User: A leucine on a helix of TsaE, the tRNA threonylcarbamoyladenosine biosynthesis protein from Gammaproteobacteria, lies in the middle of a nanobody's modelled binding site.

The target is: MKKYLPSTEATEQFGAALWTLLPEKGVIFLQGDLGMGKTTLVRGFLRASGFKGAVKSPTFTLVEEYTLGERKIFHFDLYRLNDPEELEWIGIRDYFEQNCLCFIEWAERGTGFLPQPELIISLTAEGLGRNIRFNTVSHD

The starting nanobody is: EVQLVESGGGLVQAGGSLRLSCVASGIDDDDFGIAWYRQPPGNERDWVATIFGSSTRYADSVKGRFTVSRDNAKNTLYLQMNSLEPEDTATYYCWDVFDDIWGQGTLVTVSS

This is the structural model for those sequences.
Amino acid sequence: MKKYLPSTEATEQFGAALWTLLPEKGVIFLQGDLGMGKTTLVRGFLRASGFKGAVKSPTFTLVEEYTLGERKIFHFDLYRLNDPEELEWIGIRDYFEQNCLCFIEWAERGTGFLPQPELIISLTAEGLGRNIRFNTVSHD
Amino acid sequence: EVQLVESGGGLVQAGGSLRLSCVASGIDDDDFGIAWYRQPPGNERDWVATIFGSSTRYADSVKGRFTVSRDNAKNTLYLQMNSLEPEDTATYYCWDVFDDIWGQGTLVTVSS
């Protein structure tokens, strides 16, 4: 599926729609160059959930954690990852074993160490806005 | 141009079953996100069930009684409602979440 997002607000609204649609547990890949709105999308998701705190890019921290009552959301950014094996050193499998939803930016840097996602989202520039492409992934 | 049409509502006795349909037109992709909501008389719309990709989710009040499914060839979503209770009486809507478009609704009345 493909849609045009004319503004930051539209990107946030797309994120908010995902709160309604996504399962409680799973992995979402966020693709796109720096500044394409990946963290903006996650912010929209978290605002729809009722989260009121700051939503920060995990580019330098690797992961940001958000607690929503009994539910957890993790937001990873693998941009600064030098070697996919570093994911084993930080125990990334423990995150995926939890009952949580994980957003992963730059997932290609973790090839071989990440589970199959529920959804793949790609953001690209289009004039003053963004094109978003998204596909659900079957788990058979 | 997305349009949603619900059907299959009616009067049924408690303990009975109904299958609702939501026909979506103007959608060309299998990854559309549709949710079922219901509005009991005099109340707000409540979430019932969602299907997105291979994932299904249900409100606690309908788990084990309602099943959502999809026929992509027909662009149709189904809500199978079993073991109906009077509290299930409502107008049932489907909602295209990404386009923010609602159907007209179909009335379900469950008599005791």

Numbering sequentially along each chain, without an antibody scheme, how do they meet?

Advisor: That leucine, target Leu21, touches binder Thr50 and Phe52 in CDR2, and Val97 and Phe98 in CDR3. CDR1 reaches the target's strands around Met1 and Thr136. All structures and swap effects here are inferred from computer predictions, not measured.

User: What happens with Gly53 to Ala, where CDR2 grazes target Thr136?

Advisor: The predicted effect is negative, so the starting design remains the current lead. Ala53 finds no stable contact, binder Asp31 loses a hydrogen bond to target Thr136, and binder Phe52 stops resting against that threonine. Binder Arg57 also nears the like-charged target Arg71. The loop may need glycine's flexibility to sit well.

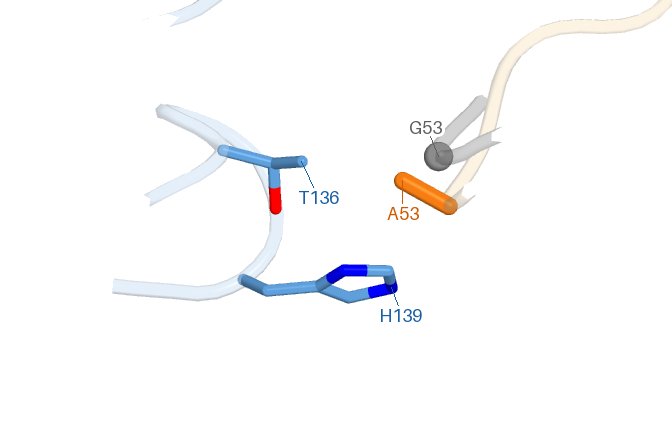
Gly53 to Ala near target Thr136 and His139, with the old side chain gray, the new one orange and target residues blue. Here and below, any dashes link polar atoms that lie close in one sampled model; a bond that most other predictions lack is treated as absent in the text.

User: Binder Arg57, in CDR2, hydrogen-bonds to the backbone of target Thr20 and leans on Pro23. What about Arg57 to Tyr?

Advisor: This variant is predicted to bind far more weakly and is dropped. It has no reliable pose to inspect, but a rigid ring probably cannot reach the backbone carbonyl as a long, flexible arginine can.

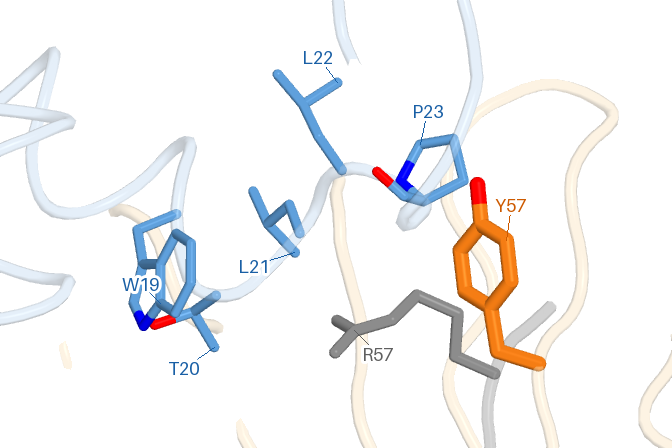
Arg57 to Tyr beside target Trp19 through Pro23.

User: And Phe98 to Leu? The binder's ring lies among target Lys3, Phe14, Ala17, Leu18, Leu21 and Phe134.

Advisor: The predicted effect is neutral, and Phe98 stays. Leucine keeps only target Phe14, Leu21 and Phe134, which suggests that covering this hydrophobic core is enough.

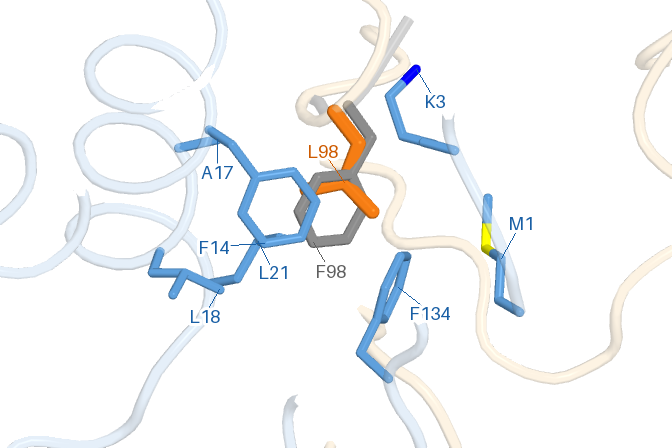
Phe98 to Leu among target Phe14, Ala17, Leu18, Leu21 and Phe134.

User: How does Ser55 to Thr fare? This CDR2 serine only brushes target Pro23.

Advisor: It ties with the current lead in silico and is not kept. Threonine settles against the proline, but its extra methyl apparently adds too little to matter.

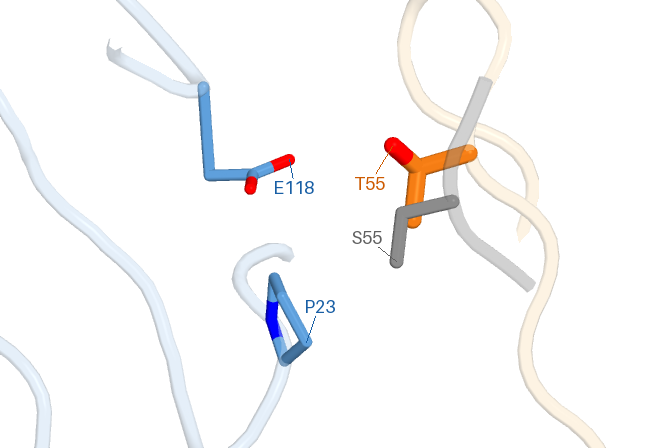
Ser55 to Thr near target Pro23 and Glu118.

User: What of Arg57 to Phe, at the contact with target Thr20 and Pro23?

Advisor: The predicted effect is strongly negative, so arginine remains. The variant cannot be placed with confidence. Phenylalanine's side chain cannot donate a hydrogen bond, so losing the link to the target backbone is a plausible cause.

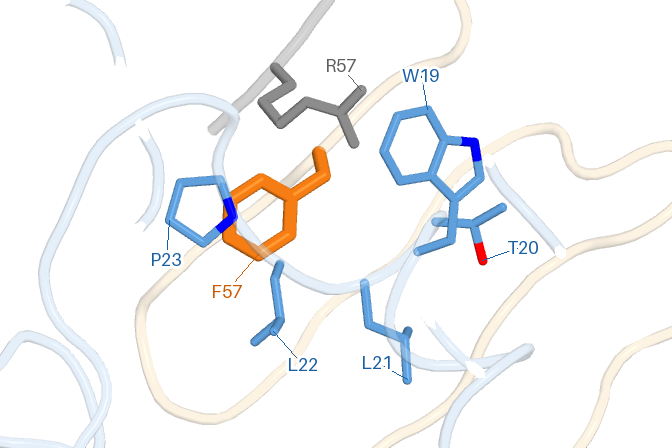
Arg57 to Phe beside target Trp19 through Pro23.

User: Binder Phe52 rests against target Leu21, Leu22, Leu119 and Thr136. What does Phe52 to Asp do?

Advisor: It underperforms badly in silico and is discarded. No dependable binding geometry emerges. Aspartate would leave the leucines poorly covered and put a charge where shedding water is likely to be costly.

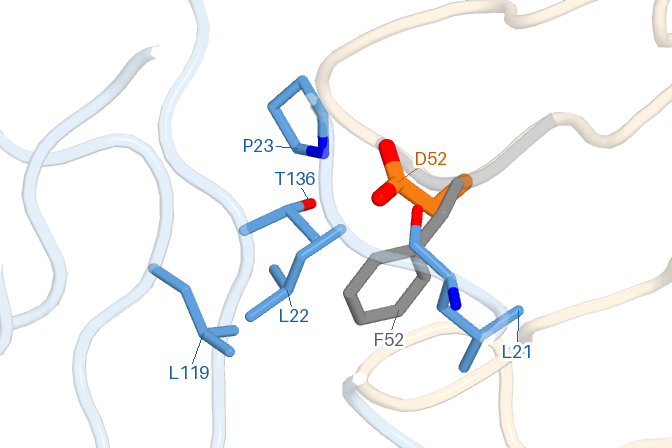
Phe52 to Asp, overlaid on the earlier pose, with target Leu21, Leu22, Pro23, Leu119 and Thr136.

User: This round pairs Ser54 to Gln with Arg57 to Val. The CDR2 serine skims target Ser138, while the arginine meets target Thr20 and Pro23. What follows?

Advisor: The pair is predicted to bind much more weakly, and neither swap is kept. The pose is uncertain. Earlier rounds make the loss of arginine the likelier cause, but glutamine's part cannot be separated out.

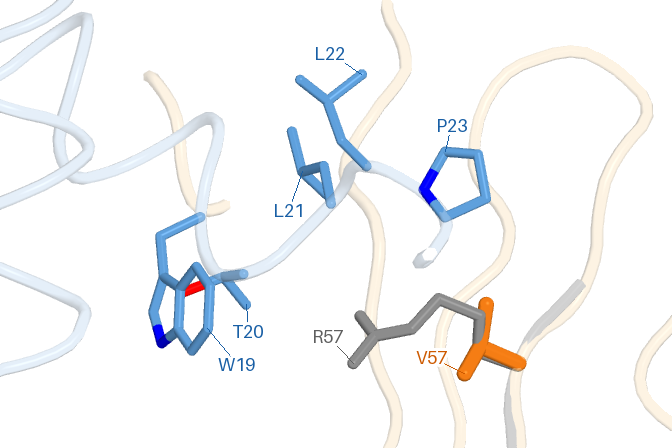
Arg57 to Val, overlaid on the earlier pose, with target Trp19 through Pro23.

User: What about Ser54 to Tyr, at that same faint contact with target Ser138?

Advisor: It outperforms the starting design in silico and becomes the current lead. Tyr54 lies along target Thr136, Val137 and Ser138, where a strand runs into a loop. Its broad ring probably covers surface that serine cannot reach.

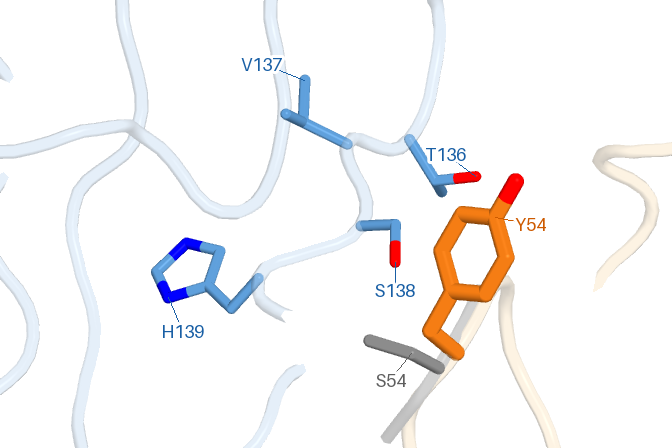
Ser54 to Tyr alongside target Thr136 through His139.

User: Binder Phe52 now touches target Leu18, Leu21, Leu22, Leu119, Phe134 and Thr136. How does Phe52 to Tyr compare?

Advisor: It is predicted to bind more weakly, so Phe52 stays. Tyrosine loses target Leu18, Leu22 and Phe134, and binder Tyr54 slips off target Thr136. New hydrogen bonds to the target appear elsewhere without making up the difference. The hydroxyl may keep the ring from settling into this oily patch.

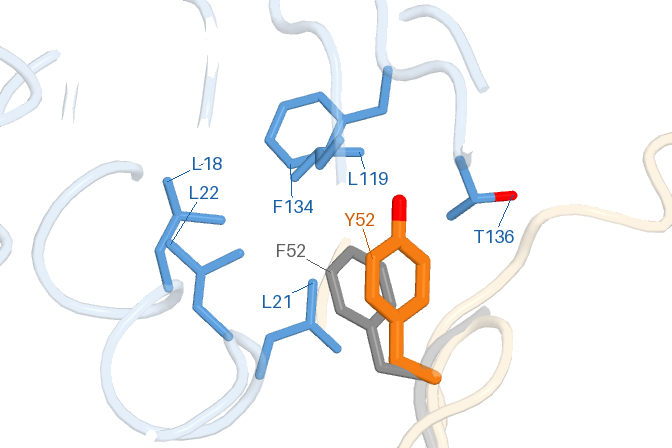
Phe52 to Tyr among target Leu18, Leu21, Leu22, Leu119, Phe134 and Thr136.

User: Suppose Phe52 to Tyr comes with Tyr54 to Phe, changing the rings on that patch and on target Thr136 through Ser138?

Advisor: Together they have a large negative predicted effect, leaving the current lead unchanged. There is no trustworthy pose, so contacts cannot explain why the pair fares worse than Phe52 to Tyr alone.

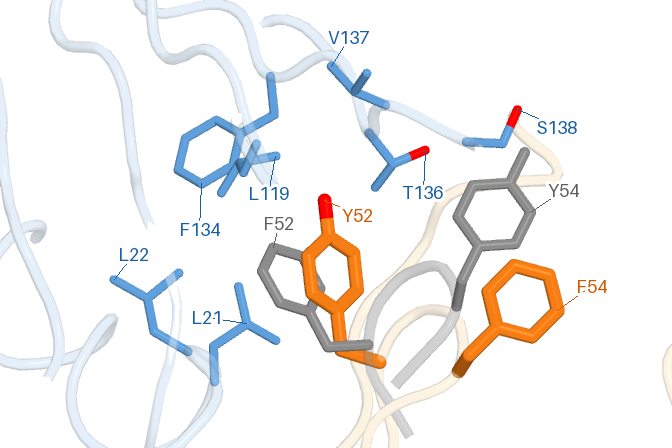
Phe52 to Tyr and Tyr54 to Phe with target Leu21, Leu22, Leu119, Phe134 and Thr136 through Ser138.

User: Binder Ser55 still hardly reaches target Pro23. What comes of Ser55 to Ile?

Advisor: This design is predicted to bind more tightly, and Ile55 joins Tyr54 in the current lead. Isoleucine contacts target Pro23, Glu118 and Thr136, while binder Tyr54 gains a backbone hydrogen bond to target Thr136. Being larger and more hydrophobic than threonine, isoleucine seems to fill the gap better.

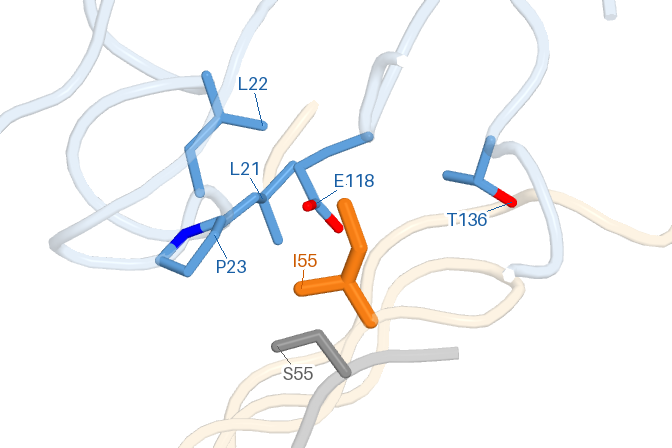
Ser55 to Ile near target Pro23, Glu118 and Thr136.

User: How does Phe98 to Leu behave in this background? The ring still spans target Lys3, Phe14, Ala17, Leu18, Leu21 and Phe134.

Advisor: Predicted binding is again about the same, and Phe98 is retained. Leucine gives up target Ala17 and Leu18 but holds the rest, so hydrophobic bulk appears to matter more here than aromaticity.

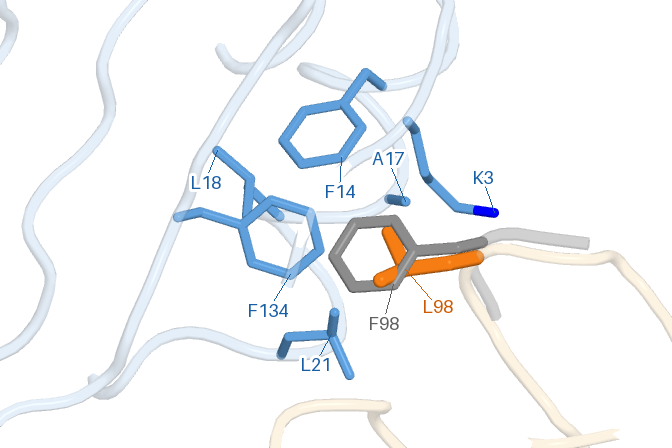
Phe98 to Leu among target Lys3, Phe14, Ala17, Leu18, Leu21 and Phe134.

User: Binder Asp99, in CDR3, forms a salt bridge with target Lys3. What about Asp99 to Asn?

Advisor: The swap is neutral in silico and is not adopted. Asparagine loses the bridge and only grazes the lysine. The charge pair may be worth little because water competes for both partners.

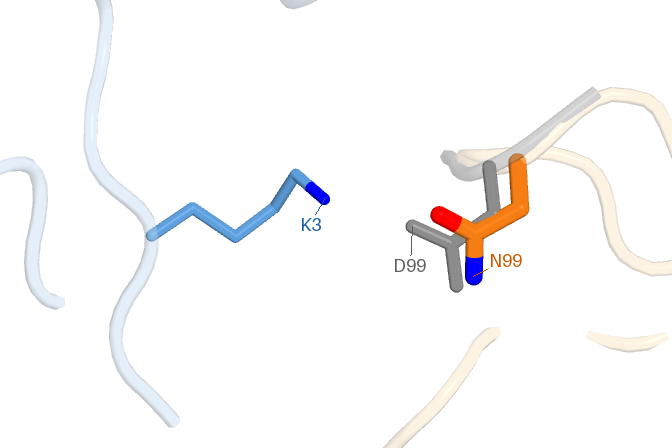
Asp99 to Asn opposite target Lys3.

User: And Asp29 to Ile, where CDR1 rests on target Met1?

Advisor: It makes no clear predicted difference, so Asp29 remains. Isoleucine has no lasting contact with the target, suggesting that this position contributes little.

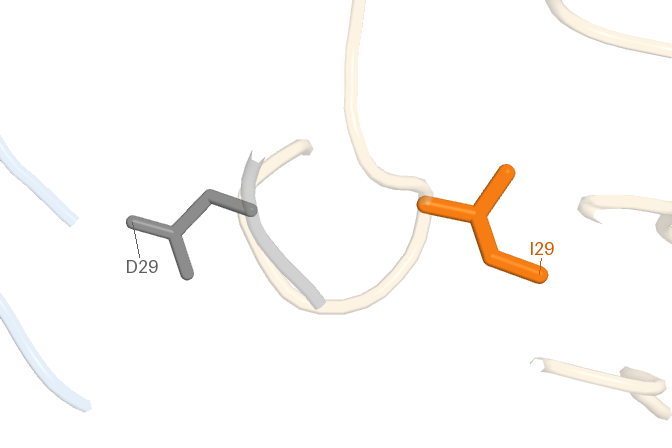
Asp29 to Ile, with the old binder overlaid on the new pose and no target residue near enough to draw.

User: Another round combines Tyr54 to Phe with Asp99 to Asn. The tyrosine covers target Thr136 through Ser138, and the aspartate pairs with target Lys3. What is the result?

Advisor: The combination is level with the current lead in silico and is not carried forward. Phe54 keeps the same packing and the backbone hydrogen bond to target Thr136, while the salt bridge again disappears. The ring, more than its hydroxyl, is probably what counts at binder position 54.

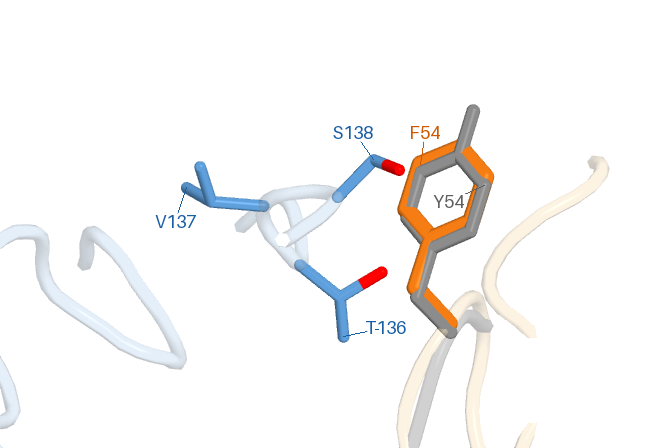
Tyr54 to Phe alongside target Thr136, Val137 and Ser138.

User: What about Asp31 to Ile with Phe32 to Tyr in CDR1? Both old residues lightly touch target Met1, and the aspartate also skims target Phe134, Asn135 and Thr136.

Advisor: The predicted effect is positive, and both swaps enter the current lead. Tyr32 nestles against target Met1, Lys2, Lys3 and Phe134 and hydrogen-bonds to the Lys2 backbone. Ile31 holds no consistent contact, while binder Phe52 picks up target Met1. The tyrosine looks like the contributor, but neither swap appears alone, so the credit belongs to the pair.

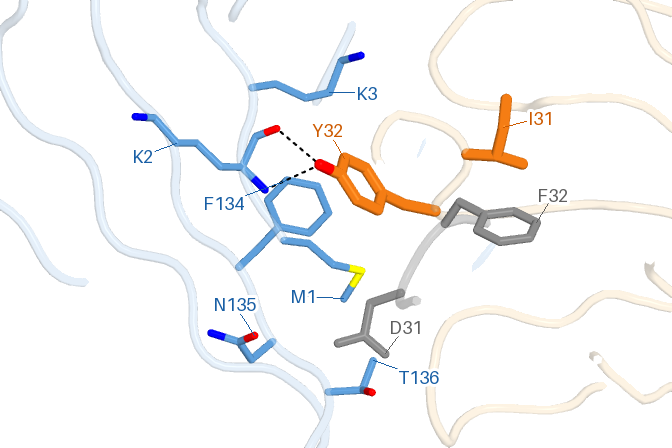
Phe32 to Tyr and Asp31 to Ile near target Met1 through Lys3 and Phe134 through Thr136.

User: Which design ranks highest overall?

Advisor: The one combining Asp31 to Ile, Phe32 to Tyr, Ser54 to Tyr and Ser55 to Ile. It is predicted to bind far more tightly than the start, with a confidently modelled interface.

Its sequence is: EVQLVESGGGLVQAGGSLRLSCVASGIDDDIYGIAWYRQPPGNERDWVATIFGYITRYADSVKGRFTVSRDNAKNTLYLQMNSLEPEDTATYYCWDVFDDIWGQGTLVTVSS

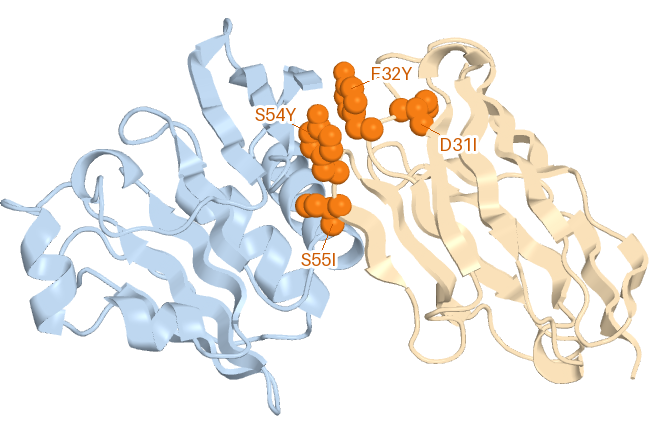
The whole final complex, with the target pale blue, the binder pale orange and side chains that differ from the start as orange spheres.

User: So what does this target want from a binder?

Advisor: The predictions favor hydrophobic cover around target Leu21 and Phe134, edged by hydrogen bonds to the target's backbone. CDR2 carries much of this, with Phe52 on the leucine patch, Arg57 reaching the backbone of target Thr20 and Leu22, an aromatic ring at binder position 54, and Ile55 against target Pro23. In CDR1, they favor Tyr32 on the target's first strand, in company with Ile31.

Binder position 98 accepts phenylalanine or leucine, and the charges on binder Asp29 and Asp99 appear dispensable. Binder Thr50 and Val97 touch target Leu21, but their preferences are untested. The predictions argue against adding a negative charge or hydroxyl at binder position 52, replacing Arg57, or enlarging Gly53 even to alanine.